# Designing a minibinder against MraZ

The binder covers a surface of the bacterial transcriptional regulator MraZ made of short strands and the loops beside them, where nonpolar patches lie among charged side chains.

Target sequence: MPDKDAIFGGEHPSTIDSKGRTCIPARFREALVQAFADERFVMTKARPISLGGERYARGLSVYPLSAWNDIKRRALANEGGYTSTQLDSIKRQFLNPAVECLADKLGRVLIPPSLRSHAGLERELWFVGMDGRFDIWSRDTYDRVNDQDEQNLPADLTAIGF

Starting binder, 65 residues: MKKFKSPEEIEKYFKALAKFLAKASGDDEEDVYDLLEALFDLYKEFGDLDEFVEMLESIRDSFFN

Predicted structure:
């Protein structure tokens, strides 16, 4: 059954300063309050998107704290039936880098240096709603992801009304 | 919040707001002003200025809750 609580939507520009602080879109902060009654969230590495060859688009994913705790519980219980090697990779890639965050009164959050470096975040960012989470991309990376998505569109989209 | 009418009005407003926010948050006034200007420019070019106004209102409201 589809999740009717699609919470985070749209594309929102932002910037990151020299200290690594970025403003979370107001609509995403409001969604945390309205849908989860908890402004705390967890930031970690996004699933990489293959760009062909051995190239990957790297970004960050942000989850409400309760949603993250459920992801972590399911991973540690191995609800996906992964091998031990796969579970270790999931831990190192997504669980261990995760940081619990709370925006300050100006709506800013500090992105740790390691996550900034991973995602190539330098100045201009896109915050992109993904229903139950949102992603953070550098502008250049998001342009590349969009170019690839454009090339991978199905020829026929009429079943969903395009 | 009302639409801005001129660059001079925008500058005055951002300076007054940055002064208030910096005092309330303990941040440097120039850094807060630079943040407001940078976000305004981004929303003007790539985004929705109504959303920018919503963001300013959200920030202001956080100091009164």
């Amino acid at each position: 059954m589809p999740d009717k609580d699609a919470i985070f939507g749209g594309e929102h520009p932002s910037t990151i300063d020299s200290k690594g602080r970025t403003c979370i879109p107001a609509r995403f902060r409001e969604a945390l309050v309205q849908a989860f009654a908890d402004e705390r969230f967890v930031m970690t590495k996004a699933r990489p998107i293959s760009l062909g060859g051995e190239r990957y688009a790297r970004g960050l994913s942000v989850y409400p704290l309760s949603a993250w705790n459920d992801i972590k519980r399911r991973a540690l219980a191995n609800e996906g039936g992964y091998t031990s090697t796969q579970l270790d990779s999931i831990k190192r890639q997504f669980l261990n880098p995760a940081v619990e965050c709370l925006a300050d009164k100006l709506g800013r959050v500090l992105i740790p240096p390691s996550l900034r470096s991973h995602a190539g975040l330098e100045r201009e960012l896109w915050f992109v709603g993904m229903d139950g989470r949102f992603d953070i991309w550098s502008r250049d990376t998001y342009d590349r992801v969009n170019d690839q998505d454009e090339q991978n569109l199905p020829a026929d989209l009429t079943a969903i009304g395009f | 919040m009302k639409k801005f009418k001129s660059p001079e009005e925008i500058e005055k407003y951002f300076k007054a707001l940055a002064k208030f926010l910096a005092k309330a948050s303990g941040d440097d006034e120039e850094d807060v002003y630079d943040l407001l200007e940078a976000l305004f420019d981004l929303y003007k070019e790539f985004g929705d200025l109504d959303e920018f106004v919503e963001m300013l209102e959200s920030i202001r409201d956080s100091f009164f809750n």

Computation, not measurement, supplies every structure here and every judgment of whether a change helps binding. Each mutant is made from, and compared with, the parent sequence, meaning the best design so far. All changes are in the binder.

## Helix 2 and the target's strands

The first mutant combines Leu42Val, Phe46Tyr and Ser62Asn. In helix 2, Leu42 touches target Pro13, Ser14, Thr15 and Glu124, and Phe46 touches Pro13 and Trp126; in helix 3, Ser62 hydrogen-bonds with target Lys105. Once these changes are in, predicted affinity is higher, and all three carry forward. Val42 gives up Thr15, Asn62 bonds to the Lys105 backbone, and Tyr46 additionally reaches Glu124 and Arg139. A hydroxyl plausibly suits those charged neighbors, though no change is tested alone.

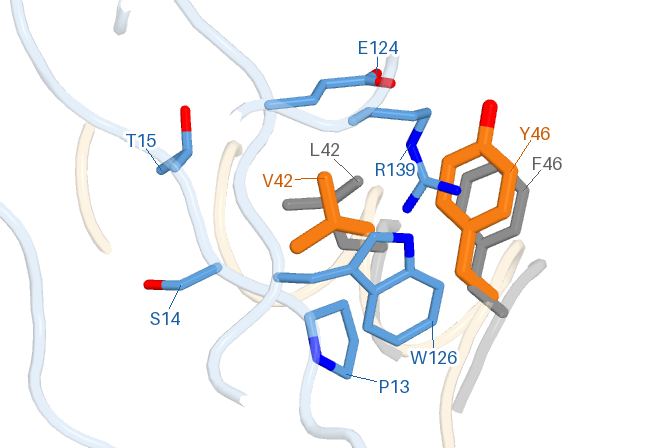
Leu42Val and Phe46Tyr near Pro13, Glu124 and Trp126, with old side chains gray, new ones orange and target residues blue. Each close-up shows one of several predicted models, with close polar atoms joined by dashes; the text counts only contacts that most of the models share.

Tyr46Trp alters the ring lying against target Pro13 and Trp126, while Phe63Leu alters a helix 3 contact with target Lys105 and Leu106. The computed verdict on binding is strongly unfavorable. No reliable docking emerges, so crowding by tryptophan and loss of the Phe63 ring are only guesses.

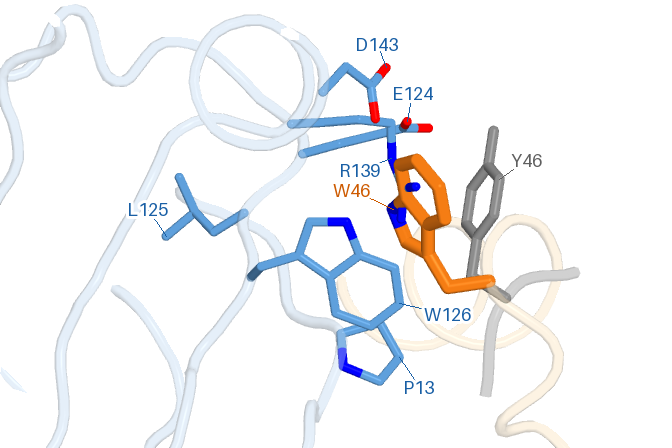
Tyr46Trp, laid onto the parent's pose, near target Pro13, Trp126 and Arg139.

Asp31Ser, Leu35Trp and Leu39Met all fall in helix 2. Asp31 pairs with target Lys19, Leu35 meets Leu106 and Arg108, and Leu39 meets Cys23. This mutant is expected to bind about as well as the parent sequence, which stays. Trp35 adds Cys23 and Met39 adds Ser14 and Thr15, but the salt bridge goes, as do contacts from binder Ala38 and Met55. Gains and losses may cancel.

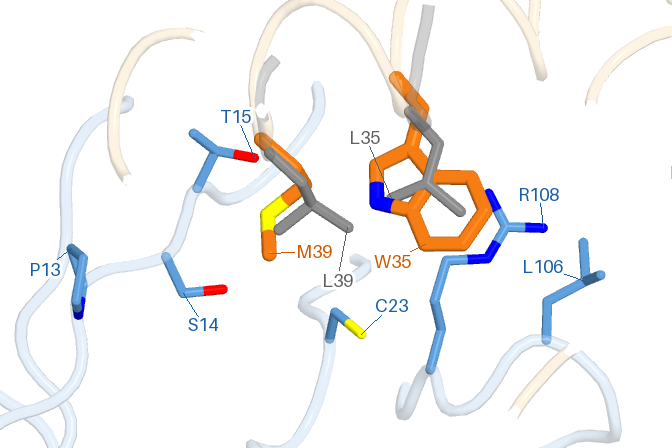
Leu35Trp and Leu39Met near target Ser14, Cys23 and Leu106.

Ala38Ile enlarges a helix 2 residue resting on target Thr15, and Asp48Ile replaces a loop residue that grazes target Arg27. If both are applied, predicted binding drops sharply. The complex cannot be modelled with confidence; isoleucine may be too bulky at 38, or a poor substitute for a polar loop residue.

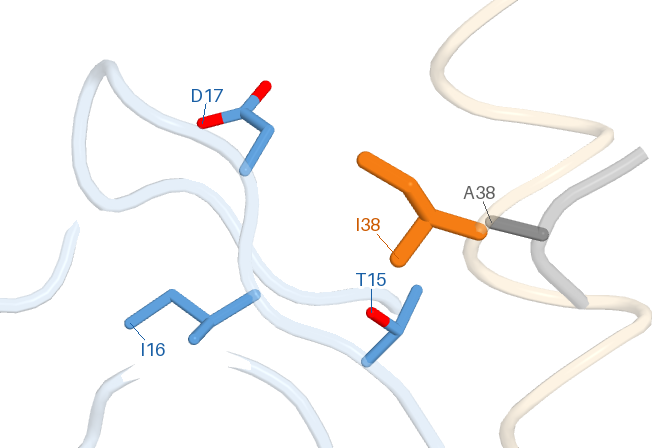
Ala38Ile, laid onto the parent's pose, near target Thr15, Ile16 and Asp17.

## The binder's loop and the charged contacts

Asp27Glu lengthens the loop residue paired with target Arg108, and Ile59Pro replaces a helix 3 contact with target Leu106. Modelled binding goes down steeply. Glu27 keeps the salt bridge and touches Leu106, but nears the like-charged target Asp104. Pro59 makes no lasting contact, and several contacts elsewhere disappear. Proline, which disrupts helices, is the likelier cause.

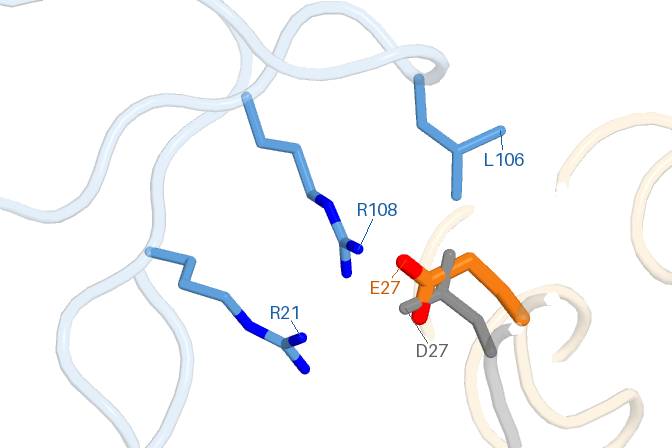
Asp27Glu near target Arg21, Leu106 and Arg108.

Asp31Glu and Leu39Phe alter the partners of target Lys19 and Cys23. They come with Glu51Lys in helix 3, where glutamate hydrogen-bonds to target His12 and touches Arg27. Following these changes, the complex is predicted to be far less stable. No dependable binding mode appears, but a positive charge beside target Arg27 is one plausible problem.

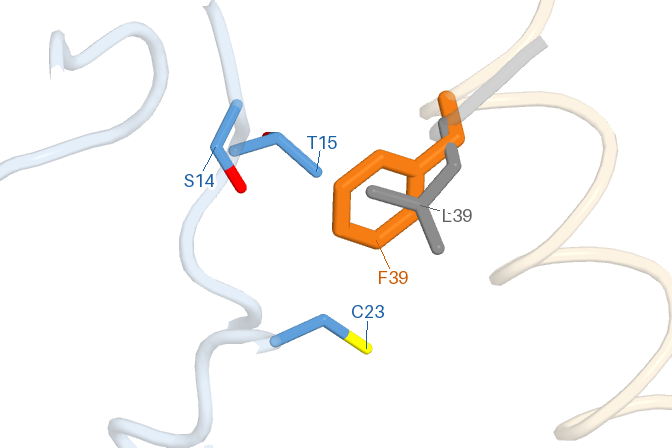
Leu39Phe near target Ser14, Thr15 and Cys23.

Leu17Ala trims a helix 1 residue with no regular target contact, and Glu51Arg replaces the same partner of target His12 and Arg27. With both in place, predicted affinity is much lower. Arg51 bonds to His12 and the Glu11 backbone but leaves Arg27, while binder Val42, Tyr46 and Met55 each lose a contact. Charge reversal is again suspect, although Ala17 could also loosen the binder's fold.

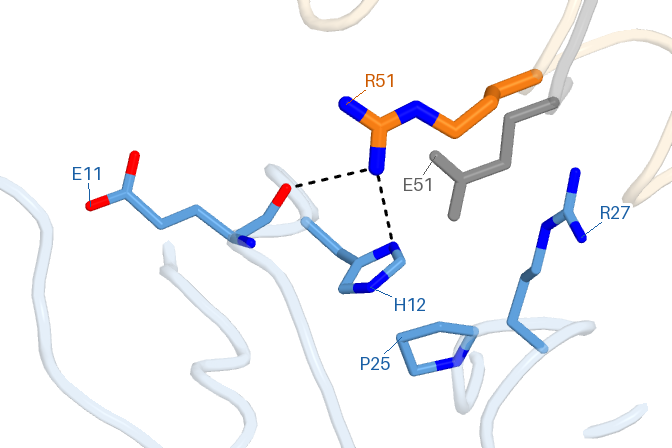
Glu51Arg near target Glu11, His12 and Arg27.

Next come Leu21Phe, Asp31Glu and Tyr46Phe. Leu21, in helix 1, touches target Leu106, Asp31 pairs with Lys19, and Tyr46 spans Pro13, Glu124, Trp126 and Arg139. The computed verdict is heavily unfavorable, and the binder finds no convincing placement. The starting design docks with Phe46, so losing the hydroxyl is unlikely to be the whole explanation.

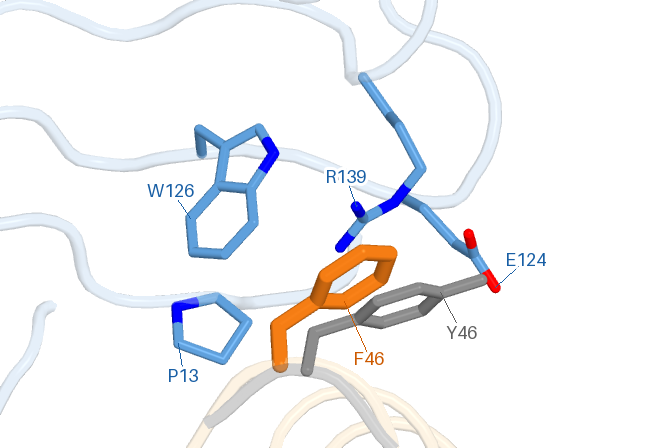
Tyr46Phe, laid onto the parent's pose, near target Glu124, Trp126 and Arg139.

Asp27Glu returns, now with Leu35Met. Both old residues contact target Arg108, and Leu35 also touches Leu106. This mutant is predicted to bind more avidly and becomes the parent sequence. Glu27 holds the salt bridge without crowding Asp104, Met35 trades Leu106 for Cys23, and binder Ser25 reaches Leu106, although the pairing of Asp31 with Lys19 lapses. Longer, flexible side chains may fit better around Arg108. The result also points to Pro59 as the earlier liability.

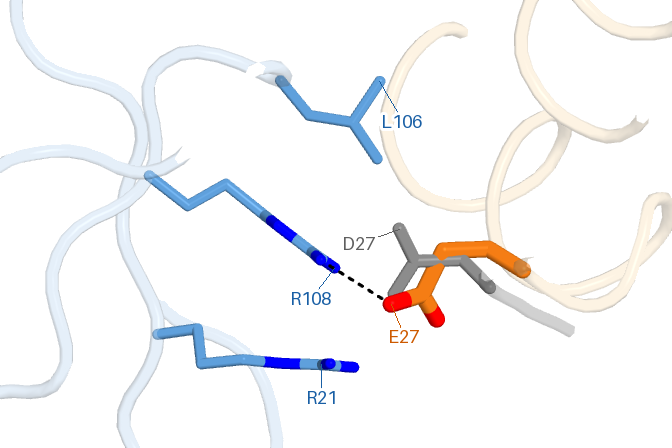
Asp27Glu beside target Arg21, Leu106 and Arg108.

## Helix 3 and its neighbors

Val42His replaces a residue nestled among target Pro13, Ser14, Thr15 and Glu124. It comes with Ser58Ile, where serine brushes target Ala26 and Arg29, and Ile59Tyr, at the Leu106 contact. If all three are applied, expected binding falls a long way. No trustworthy complex results; every replacement is larger, so crowding is a reasonable guess.

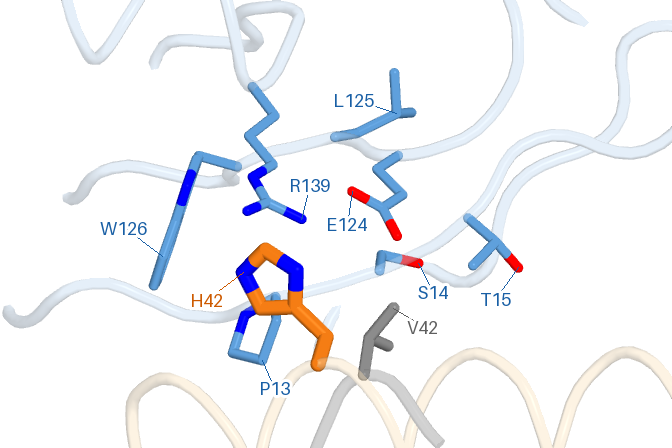
Val42His near target Pro13, Thr15 and Glu124.

Glu27Leu removes the acid paired with target Arg108, and Met55Gln alters the helix 3 residue touching target Pro25. Predicted binding goes down greatly, leaving no credible docked structure. Leucine cannot form a salt bridge and glutamine is polar for a nonpolar patch, so either could be responsible.

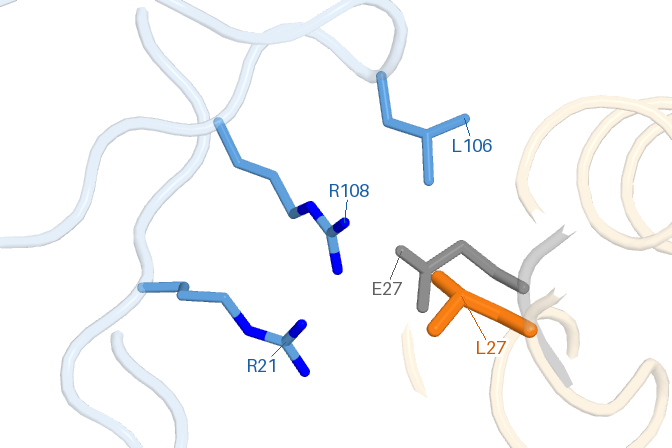
Glu27Leu, laid onto the parent's pose, near target Arg21, Leu106 and Arg108.

Ile59Val and Phe63Trp alter two residues that touch target Leu106, with Phe63 also meeting Lys105. The modelled complex is far less stable. Val59 still reaches Leu106, but Trp63 keeps only Lys105, and binder Met55 leaves Pro25. Thinner coverage of Leu106 may explain the drop.

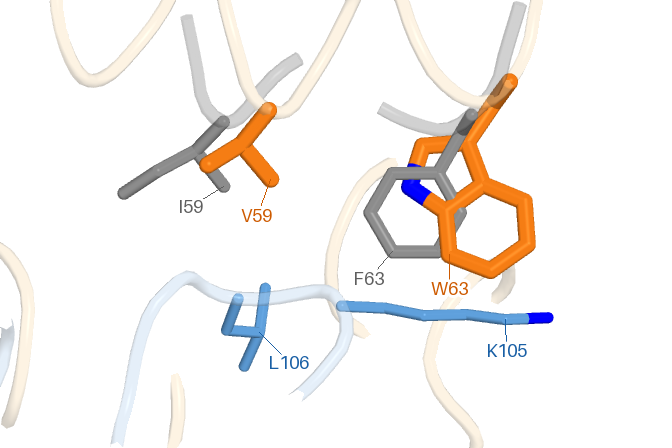
Ile59Val and Phe63Trp near target Lys105 and Leu106.

Glu45Lys reverses a helix 2 charge that has no regular target partner, and Met55Phe replaces the contact with target Pro25. With these changes, predicted affinity is higher, and both join the parent sequence. Lys45 forms a salt bridge with target Glu124, Phe55 rests against Cys23, and binder Glu51 regains Arg27, while Ser25 leaves Leu106. Complementary charge and a ring on a nonpolar patch could both contribute.

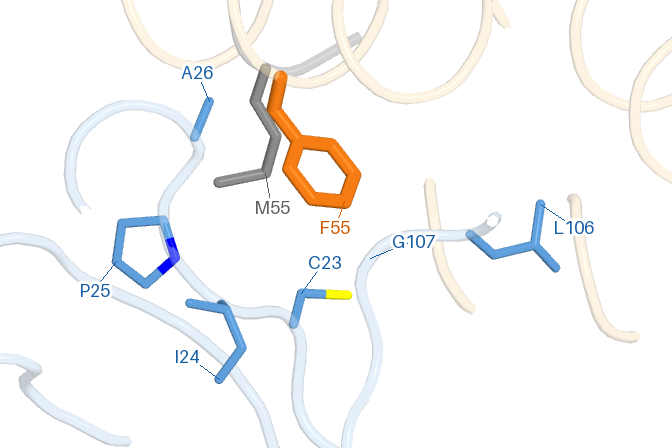
Met55Phe near target Cys23, Pro25 and Ala26.

Tyr43Phe, Glu51Leu and Ile59Met alter the contacts with target Pro13, with His12 and Arg27, and with Leu106, respectively. The computed verdict is strongly unfavorable. Phe43 and Met59 keep their partners, but Leu51 loses His12 and only skims Arg27, and binder Asn62 loses some contact with Lys105. The missing carboxylate at 51 is the most visible explanation.

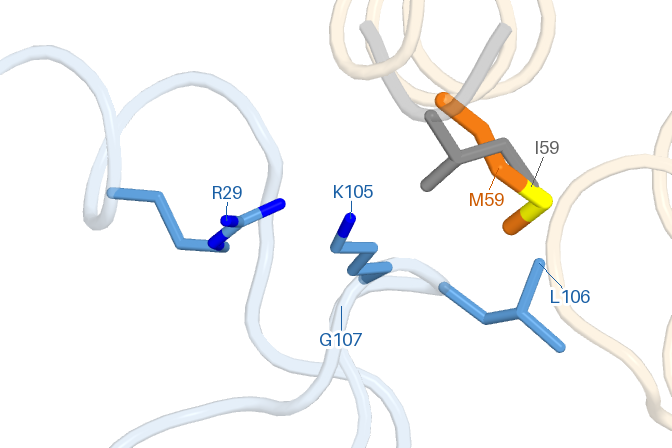
Ile59Met near target Arg29, Lys105 and Leu106.

Glu51Asp shortens the partner of target His12 and Arg27, Phe55Trp enlarges the ring on Cys23, and Asn62Ile replaces the hydrogen-bond partner of Lys105. This mutant is expected to bind less avidly than the parent sequence. Asp51 pairs with Arg27, and Trp55 adds Pro25, Ala26 and a bond to the Ile24 backbone. However, the bonds to His12 and Lys105 vanish, along with the Lys45 salt bridge and the contact from binder Leu21. These losses apparently outweigh the gains.

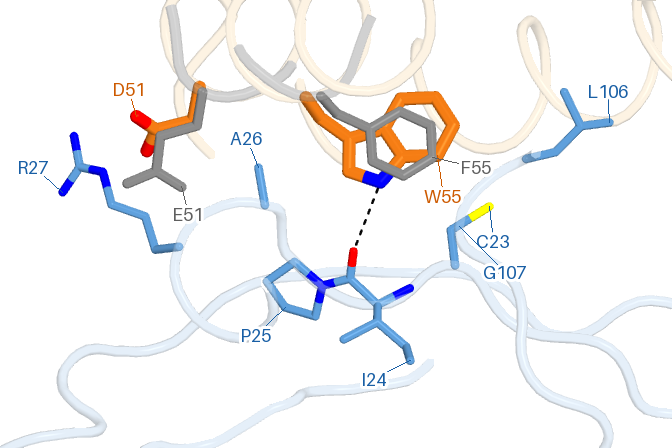
Phe55Trp and Glu51Asp near target Cys23, Ile24 and Arg27.

Tyr43Trp, Glu54Asp and Phe55Leu alter the contact with target Pro13, a salt bridge to Arg27 and the contact with Cys23. If they are applied, predicted binding drops markedly. Trp43 bonds to the Pro13 backbone and Leu55 shifts to Ala26, but Asp54 loses Arg27, and binder Glu51 lets go of both His12 and Arg27. Aspartate may be too short at 54, though its effect is not isolated.

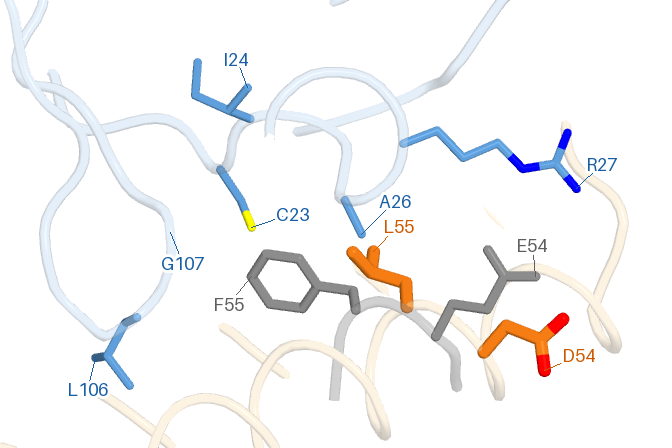
Phe55Leu and Glu54Asp near target Cys23, Ala26 and Arg27.

## The whole interface

The best design overall carries Asp27Glu, Leu35Met, Leu42Val, Glu45Lys, Tyr in place of Phe46, Met55Phe and Ser62Asn. It is predicted to bind far better than the start, and its interface is modelled with confidence.

Final sequence: MKKFKSPEEIEKYFKALAKFLAKASGEDEEDVYDMLEALFDVYKKYGDLDEFVEFLESIRDNFFN

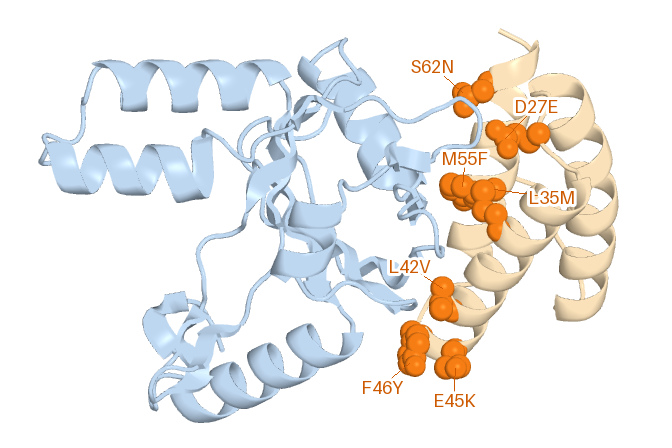
The final complex, with the target pale blue, the binder pale orange and side chains that differ from the start as orange spheres.

The predictions favor nonpolar coverage of three target patches. Binder Leu21, Ile59 and Phe63 gather around Leu106; Met35, Leu39 and Phe55 cover Cys23; and Val42, Tyr43 and Tyr46 cover Pro13, with the small Ala38 against nearby Thr15.

Around these patches, they favor matched polar partners: binder Glu27 for target Arg108, Glu51 and Glu54 for His12 and Arg27, Lys45 for Glu124, and Asn62 for the Lys105 backbone. Binder Tyr46 also hydrogen-bonds to target Glu124 and Arg139 in the final model.

Because every mutant combines changes, the warnings are inferences. The predictions argue against proline in helix 3, positive or nonpolar residues at 51, removing the acid at 27, shortening the acid at 54, and bulkier side chains at 38, 42, 59 and 63.